A tryptophan in a loop near the end of the chain is the most distinctive residue of this site, which also takes in strands bearing both hydrophobic and charged side chains. The target is a peptidoglycan-binding LysM protein from Cellvibrionaceae, and the design is a three-helix minibinder of 71 residues. Nothing here is measured: every structure and every effect is a prediction.

Target sequence: MLEFSIKPRLCVLSAGEEVCRDTLEVRWSADRARSLCLYRADDDQPLRCWEQATKGSFNFELSARATTRFQLREQGAGEPLGQQDFRVVHEERKYRHPRRNPWSFF

Starting binder sequence: DEDFFERLVLYFQQFEQQHEEQLGPFRERIRREFKQFFRELQQQDFDEEQEQEIEQMFQQFLQRILRQFLQ

The predicted pose of the binder on its target:
């Protein structure tokens, strides 16, 4: 079992802003030792690697204009062990109708 | 199913639309406060029970904003 998280994972852009800037904290843990690296899905260069570890953490600055996908990949594996998105949402979009009444607190 | 944080963003956007006239001059300040709250919230881990508690706290936050502007 592998746990993989990023924080924060959602950025809301205001009118007039084009870029989300934040410091992301990546954490992962596994039930056995692994040698793996953190990647952006569209980049061949790893951001950080761990060797024979059961957990890891890594902080880095991100500037993103759109949703950015991150993956944990083990060496030689065809599929990533884990995947997380840093999502980018625009603040001034018209809201969707909620599937449930969001104000059901009454 | 929608992500918990996406639900909070939708709640805030609906709150803004419902109270547009009352919020008008303070809209940017309120958006800054929401973003700060939202960023701090994302630094924590929660389970589903804690998500319910957070939604209650969020409603209290929005009600506090309304009381500030209704006066």
């Amino acid at each position: 079992m592998l746990e993989f998280s990023i924080k924060p994972r959602l950025c809301v852009l205001s009118a007039g802003e084009e870029v989300c800037r934040d410091t992301l904290e990546v954490r992962w843990s596994a039930d056995r030792a692994r040698s793996l690296c953190l990647y952006r899905a569209d980049d061949d260069q790893p951001l950080r690697c761990w060797e024979q570890a059961t957990k890891g953490s890594f902080n880095f600055e991100l500037s993103a204009r759109a949703t950015t996908r991150f993956q944990l990949r083990e060496q030689g594996a065809g599929e990533p062990l884990g995947q997380q998105d840093f999502r980018v949402v625009h603040e001034e979009r018209k809201y969707r109708h909620p599937r449930r009444n969001p104000w059901s607190f009454f | 199913d929608e992500d918990f944080f996406e639900r909070l963003v939708l709640y805030f956007q609906q709150f803004e639309q419902q109270h547009e006239e009352q919020l008008g001059p303070f809209r940017e300040r309120i958006r800054r406060e929401f973003k700060q709250f939202f960023r701090e919230l994302q630094q924590q881990d929660f389970d589903e029970e804690q998500e319910q508690e957070i939604e209650q706290m969020f409603q209290q936050f929005l009600q506090r904003i309304l009381r500030q502007f209704l006066q």

At the start, binder V9 and F38 lie against the hydrophobic patch of target L10 and V12, while binder Q42 hydrogen-bonds to the target backbone nearby. Salt bridges surround this patch, and helices 1 and 3 reach target P102 and the tryptophan, W103. Each mutant is compared with the parent sequence, meaning the best design so far.

When Q14E is introduced into the parent sequence, predicted binding holds steady. The glutamine, on helix 1, only grazes target P98. The glutamate rests against target P102, while binder E6 loses its packing with target L10. These small changes may offset each other, and the swap is not kept.

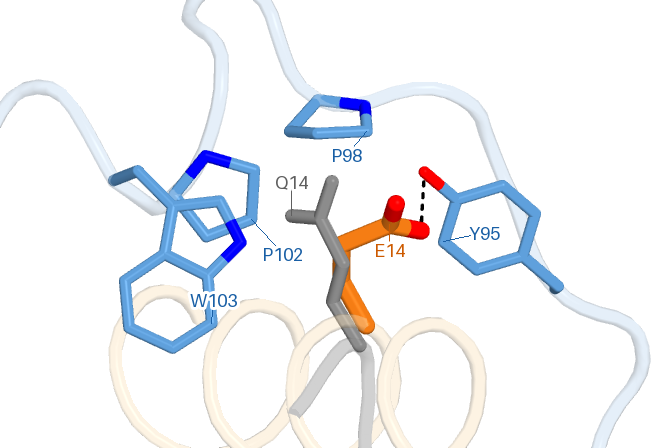
Q14E beside target P98, P102 and W103, with the old side chain in gray, the new one in orange and target residues in blue. Here and below, any dashes link polar atoms that lie close in one sampled model; a bond that most other predictions lack is treated as absent in the text.

Under D45E, predicted affinity goes down. D45, in the loop after helix 2, forms a salt bridge with target K7. Glutamate keeps the charge, so its extra length may sit poorly in this loop, but the mutant cannot be placed reliably enough to tell. The parent keeps D45.

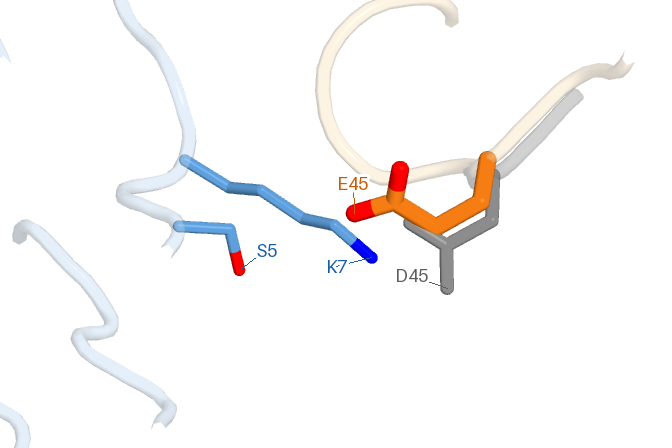
D45E laid onto the parent's pose, near target S5 and K7.

In silico, the K35R mutant's affinity declines relative to the parent sequence. From helix 2, the lysine hydrogen-bonds to target S14 and pairs with target E17. Arginine's broad, flat tip may not serve both partners as a compact amine does, although no dependable pose emerges to confirm this. K35 stays.

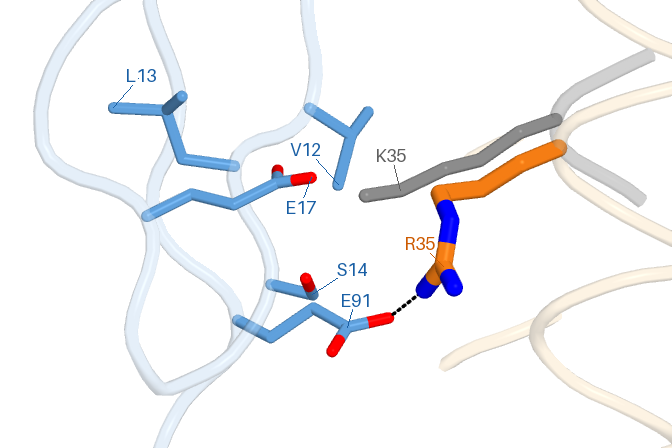
K35R with target V12, S14, E17 and E91.

Upon D1E, the complex is predicted to form as readily as before. Neither acid makes a lasting contact with the target from the binder's N-terminus, which probably explains the indifference. The swap is left behind.

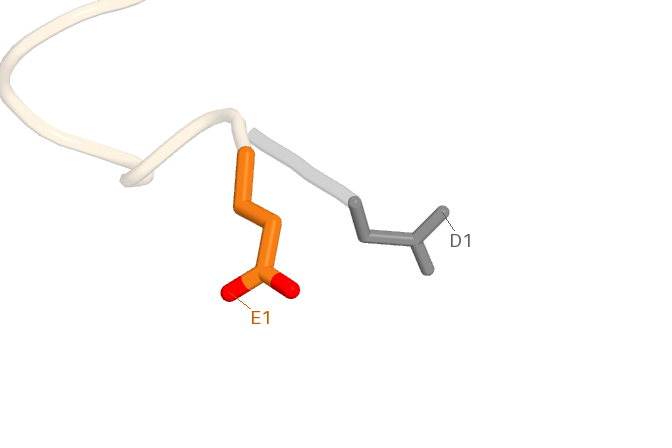
D1E with the old binder laid onto the new pose and no target residue close enough to draw.

When Q42I is introduced, predicted binding declines sharply. Q42, on helix 2, lies against target P8 and L10 and hydrogen-bonds to the backbone of target R9 and L10. An isoleucine side chain can neither donate nor accept such bonds, and it branches close to the main chain. The mutant's placement is uncertain, but losing the amide is a plausible cause. Q42 is retained.

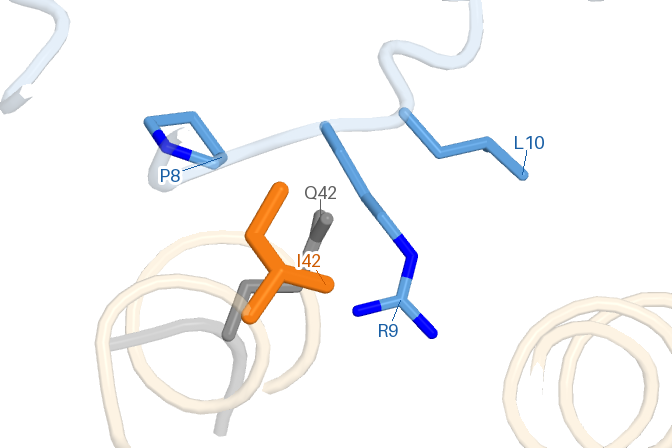
Q42I laid onto the parent's pose, beside target P8, R9 and L10.

Under E2Q, computed affinity holds steady. Neither residue in this N-terminal loop position engages the target consistently. The binder shifts and its E6 gains packing against target R87, with no apparent net benefit, so the parent is unchanged.

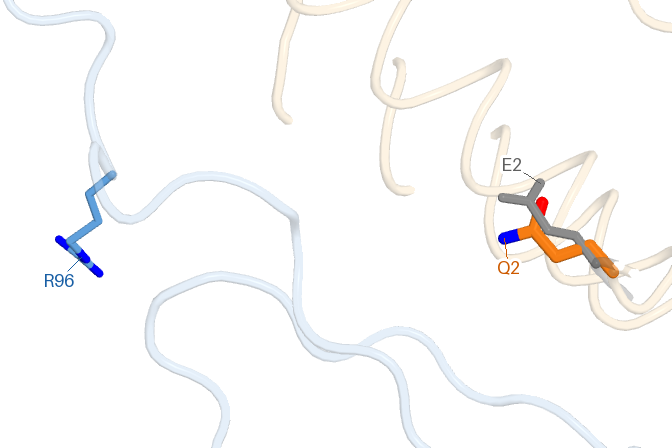
E2Q with target R96.

In silico, the E6N/F38Y mutant's affinity falls far below the parent's. E6, on helix 1, touches target L10 and forms a salt bridge with target R87, while F38, on helix 2, covers target L10 and V12. Asparagine is shorter and uncharged, and tyrosine brings a hydroxyl to a hydrophobic patch. Either could be costly, but with two swaps and no trustworthy pose the blame cannot be divided. Both are dropped.

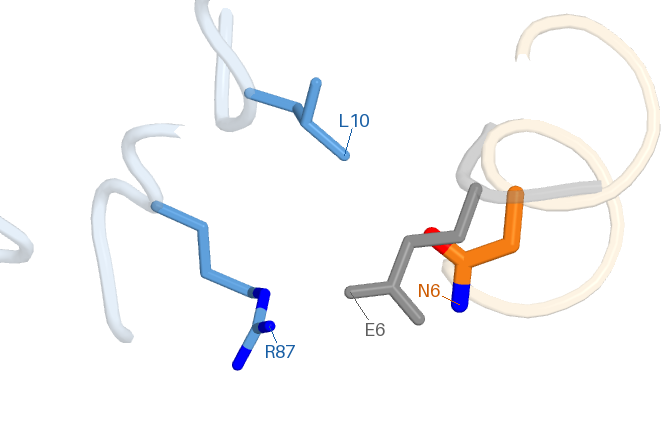
E6N laid onto the parent's pose, near target L10 and R87.

Upon F5L/Q13F, the complex is predicted to form more readily. Both swaps are on helix 1. Leucine at position 5 leans on target R9, as phenylalanine does. Position 13 trades a hydrogen bond to the backbone of target E91 for packing against target V12 and E91, and binder Y11 picks up target F106. Wider cover of the hydrophobic patch by F13 is a reasonable explanation, though neither swap is tested alone. This mutant becomes the parent sequence.

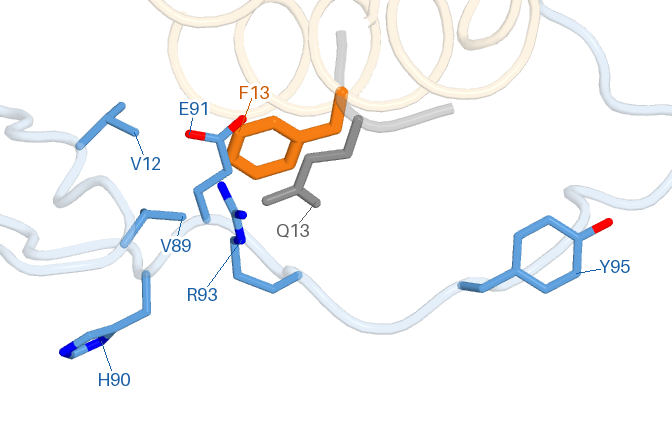
Q13F among target V12, V89, H90 and E91.

When Q43M is introduced, predicted binding improves greatly. The glutamine, at the end of helix 2, only brushes target K7 and P8, whereas methionine settles against both and reaches target E25. Even charged residues have hydrocarbon stems, and together with the proline ring these probably suit a flexible, nonpolar side chain. Elsewhere, binder R39 gains packing with target D22, and binder Y11 lets go of target F106. M43 is carried forward.

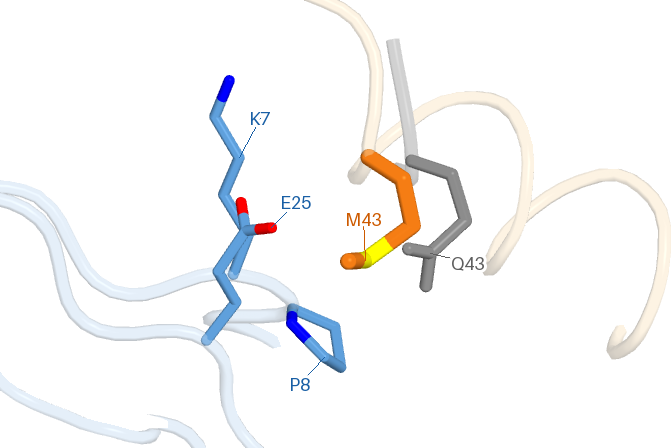
Q43M with target K7, P8 and E25.

Under R31Q, predicted affinity goes up. In the parent, this helix 2 arginine lies against target S14 and E91 and forms a salt bridge with the latter. Glutamine hydrogen-bonds to both, and binder R27 takes over the salt bridge. The gain may come from adding hydrogen bonds while a neighbour one helical turn away preserves the charge pairing. Q31 joins the parent sequence.

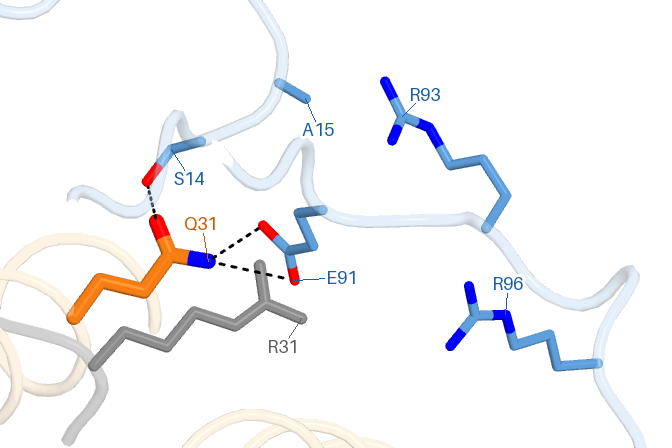
R31Q with target S14, A15 and E91.

In silico, the M43R mutant's affinity declines. Methionine's packing against target K7, P8 and E25 gives way to a glancing contact with K7, and binder Q44 loses its backbone hydrogen bond to that lysine. The pose shifts, and new contacts from binder Y11, F38 and F58 to target F105, V12 and F106, respectively, do not compensate. Arginine is long enough, but its charge is probably unwelcome beside a lysine. M43 stays.

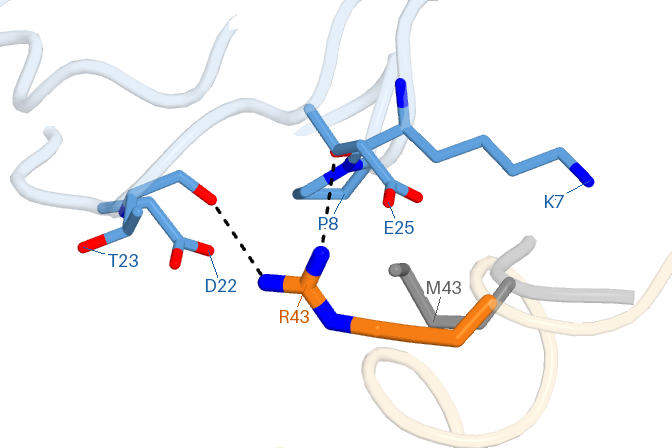
M43R near target K7, P8, D22 and E25.

Upon M43Q/Q44K, the complex is predicted to form far less readily. Glutamine at position 43 again only skims target K7 and P8. In the adjoining loop, position 44 loses its backbone hydrogen bond to target K7 and brings a like charge near it. Binder R39 also loses packing with target D22, although binder F13 and F38 gain target V89 and V12, respectively. Undoing the helpful Q43M probably explains much of the drop, while the lysine's share is unknown. Neither swap is kept.

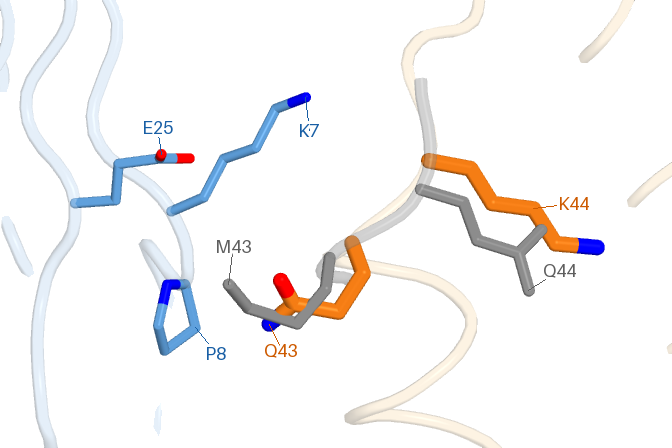
M43Q/Q44K with target K7, P8 and E25.

When L10Y/Q17E is introduced into the binder's helix 1, predicted binding holds steady. The leucine has no regular partner on the target, and the tyrosine just reaches target H97. Position 17 gives up faint contacts with target K94 and R96, while binder F13 gains packing with K94. Both positions appear peripheral, and the parent stands.

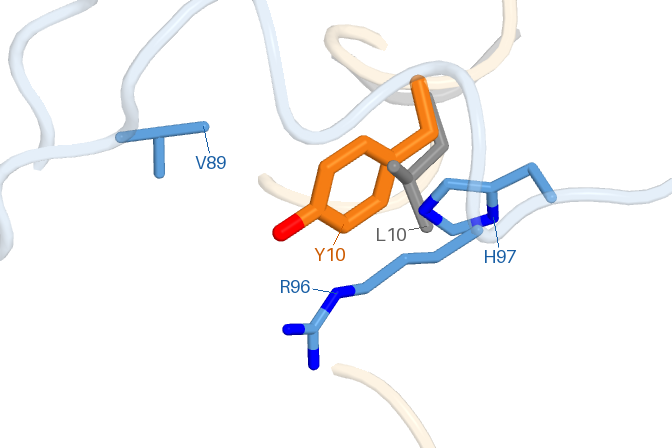
Binder L10Y near target V89, R96 and H97.

Under Q17E alone, predicted affinity again holds steady. Light contact with target K94 and R96 is exchanged for equally light contact with target H97. An acid near these basic residues might seem attractive, but no salt bridge forms, and the swap is set aside.

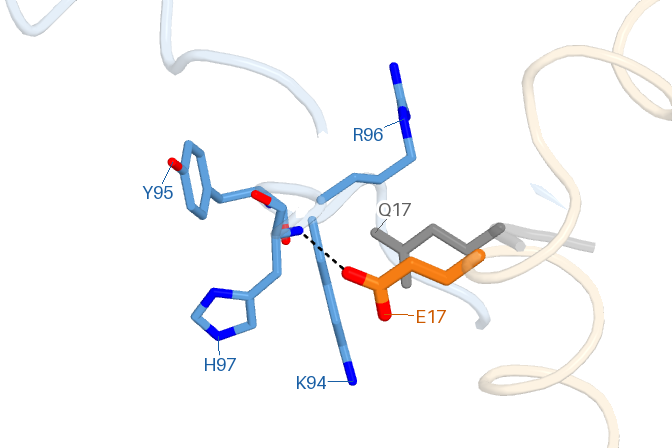
Q17E near target K94, Y95, R96 and H97.

In silico, the F58H mutant's affinity drops below the parent's. Neither residue at this helix 3 position holds a stable contact with the target, so direct contacts do not explain the result. Binder M43 does lose its packing against target E25, and perhaps the more polar histidine unsettles the helical bundle. F58 remains.

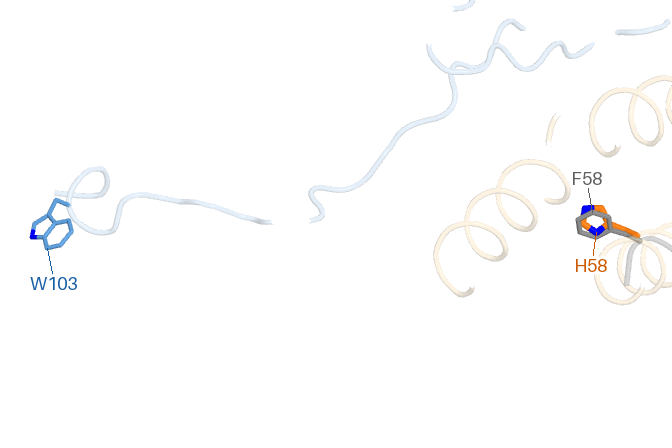
F58H with target W103.

Upon D45Q/E55D, the complex is expected to form less readily. The loop's salt bridge to target K7 dwindles to a slight touch. On helix 3, E55 lies against target W103, which the shorter aspartate no longer reaches. Two contacts vanish together, so this mutant cannot show which matters, and neither swap is adopted.

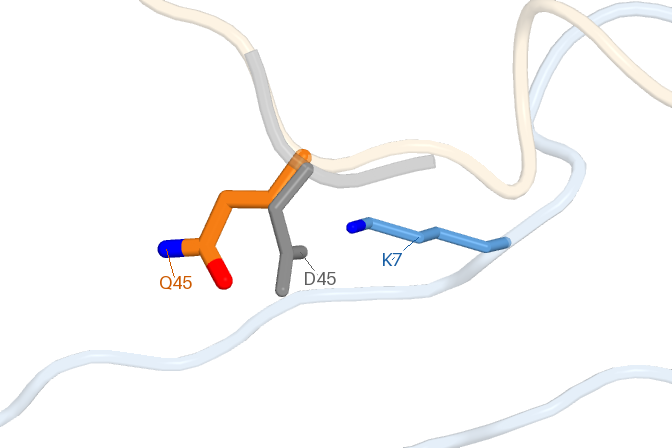
D45Q with target K7.

When D45G is introduced, predicted binding holds steady. Glycine gives up the salt bridge to target K7, and binder Q44 loses its backbone hydrogen bond there, while binder Q17 gains packing with target Y95. The bridge thus seems dispensable. Aspartate and glycine both suit tight turns, which may set them apart from glutamate and glutamine here, though E55D could equally explain the previous decline. The parent keeps D45.

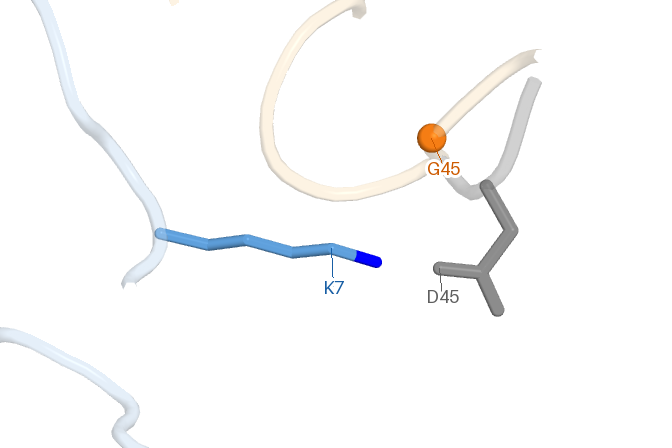
D45G with target K7.

Under the binder swap L10Y alone, modelled affinity is unchanged. Tyrosine rests against target Y95, where leucine makes no consistent contact. An added contact at the rim apparently need not bring a gain, and the swap is not carried forward.

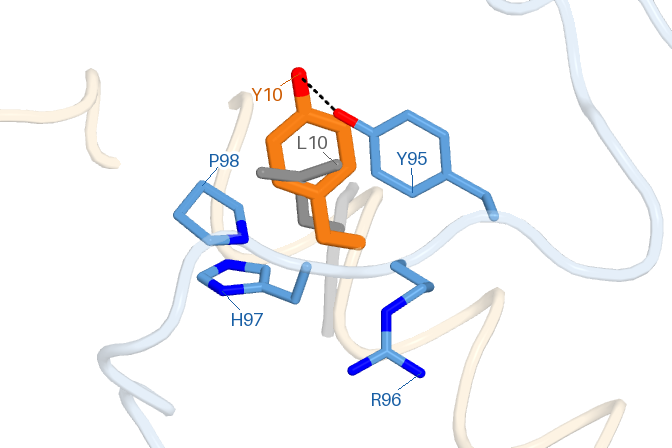
Binder L10Y near target Y95, R96, H97 and P98.

The best design overall is F5L/Q13F/R31Q/Q43M, which is predicted to bind far better than the starting design, through a confidently modelled interface.

Final binder sequence: DEDFLERLVLYFFQFEQQHEEQLGPFRERIQREFKQFFRELQMQDFDEEQEQEIEQMFQQFLQRILRQFLQ

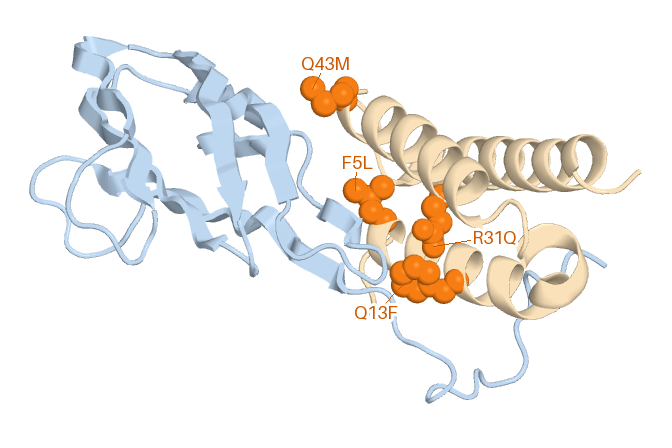
The whole final complex, with the target in pale blue, the binder in pale orange and the side chains of F5L/Q13F/R31Q/Q43M as orange spheres.

The predictions favor a binder whose helix 2 follows the target from K7 to E17. Binder position 42 wants a glutamine that can hydrogen-bond to the target backbone, and position 43 a flexible, nonpolar methionine against target K7, P8 and E25. Binder Q31 and K35 supply polar partners for target S14, E91 and E17, with binder R27 pairing with E91. The patch at target L10 and V12 is covered by binder V9, F13 and F38, flanked by binder L5 on target R9 and binder E6 on target R87, although the evidence for positions 5, 6, 13 and 38 comes only from paired swaps. Binder L8, Y11 and E55 meet target W103.

In the binder, the predictions argue most strongly against Q42I, E6N/F38Y and M43Q/Q44K. They also disfavor arginine at 35 or 43, glutamate at 45, the D45Q/E55D pair, and histidine at 58, even though that position has no lasting target contact in the final design. The swaps tried at positions 1, 2, 10, 14 and 17, like glycine at 45, make little predicted difference.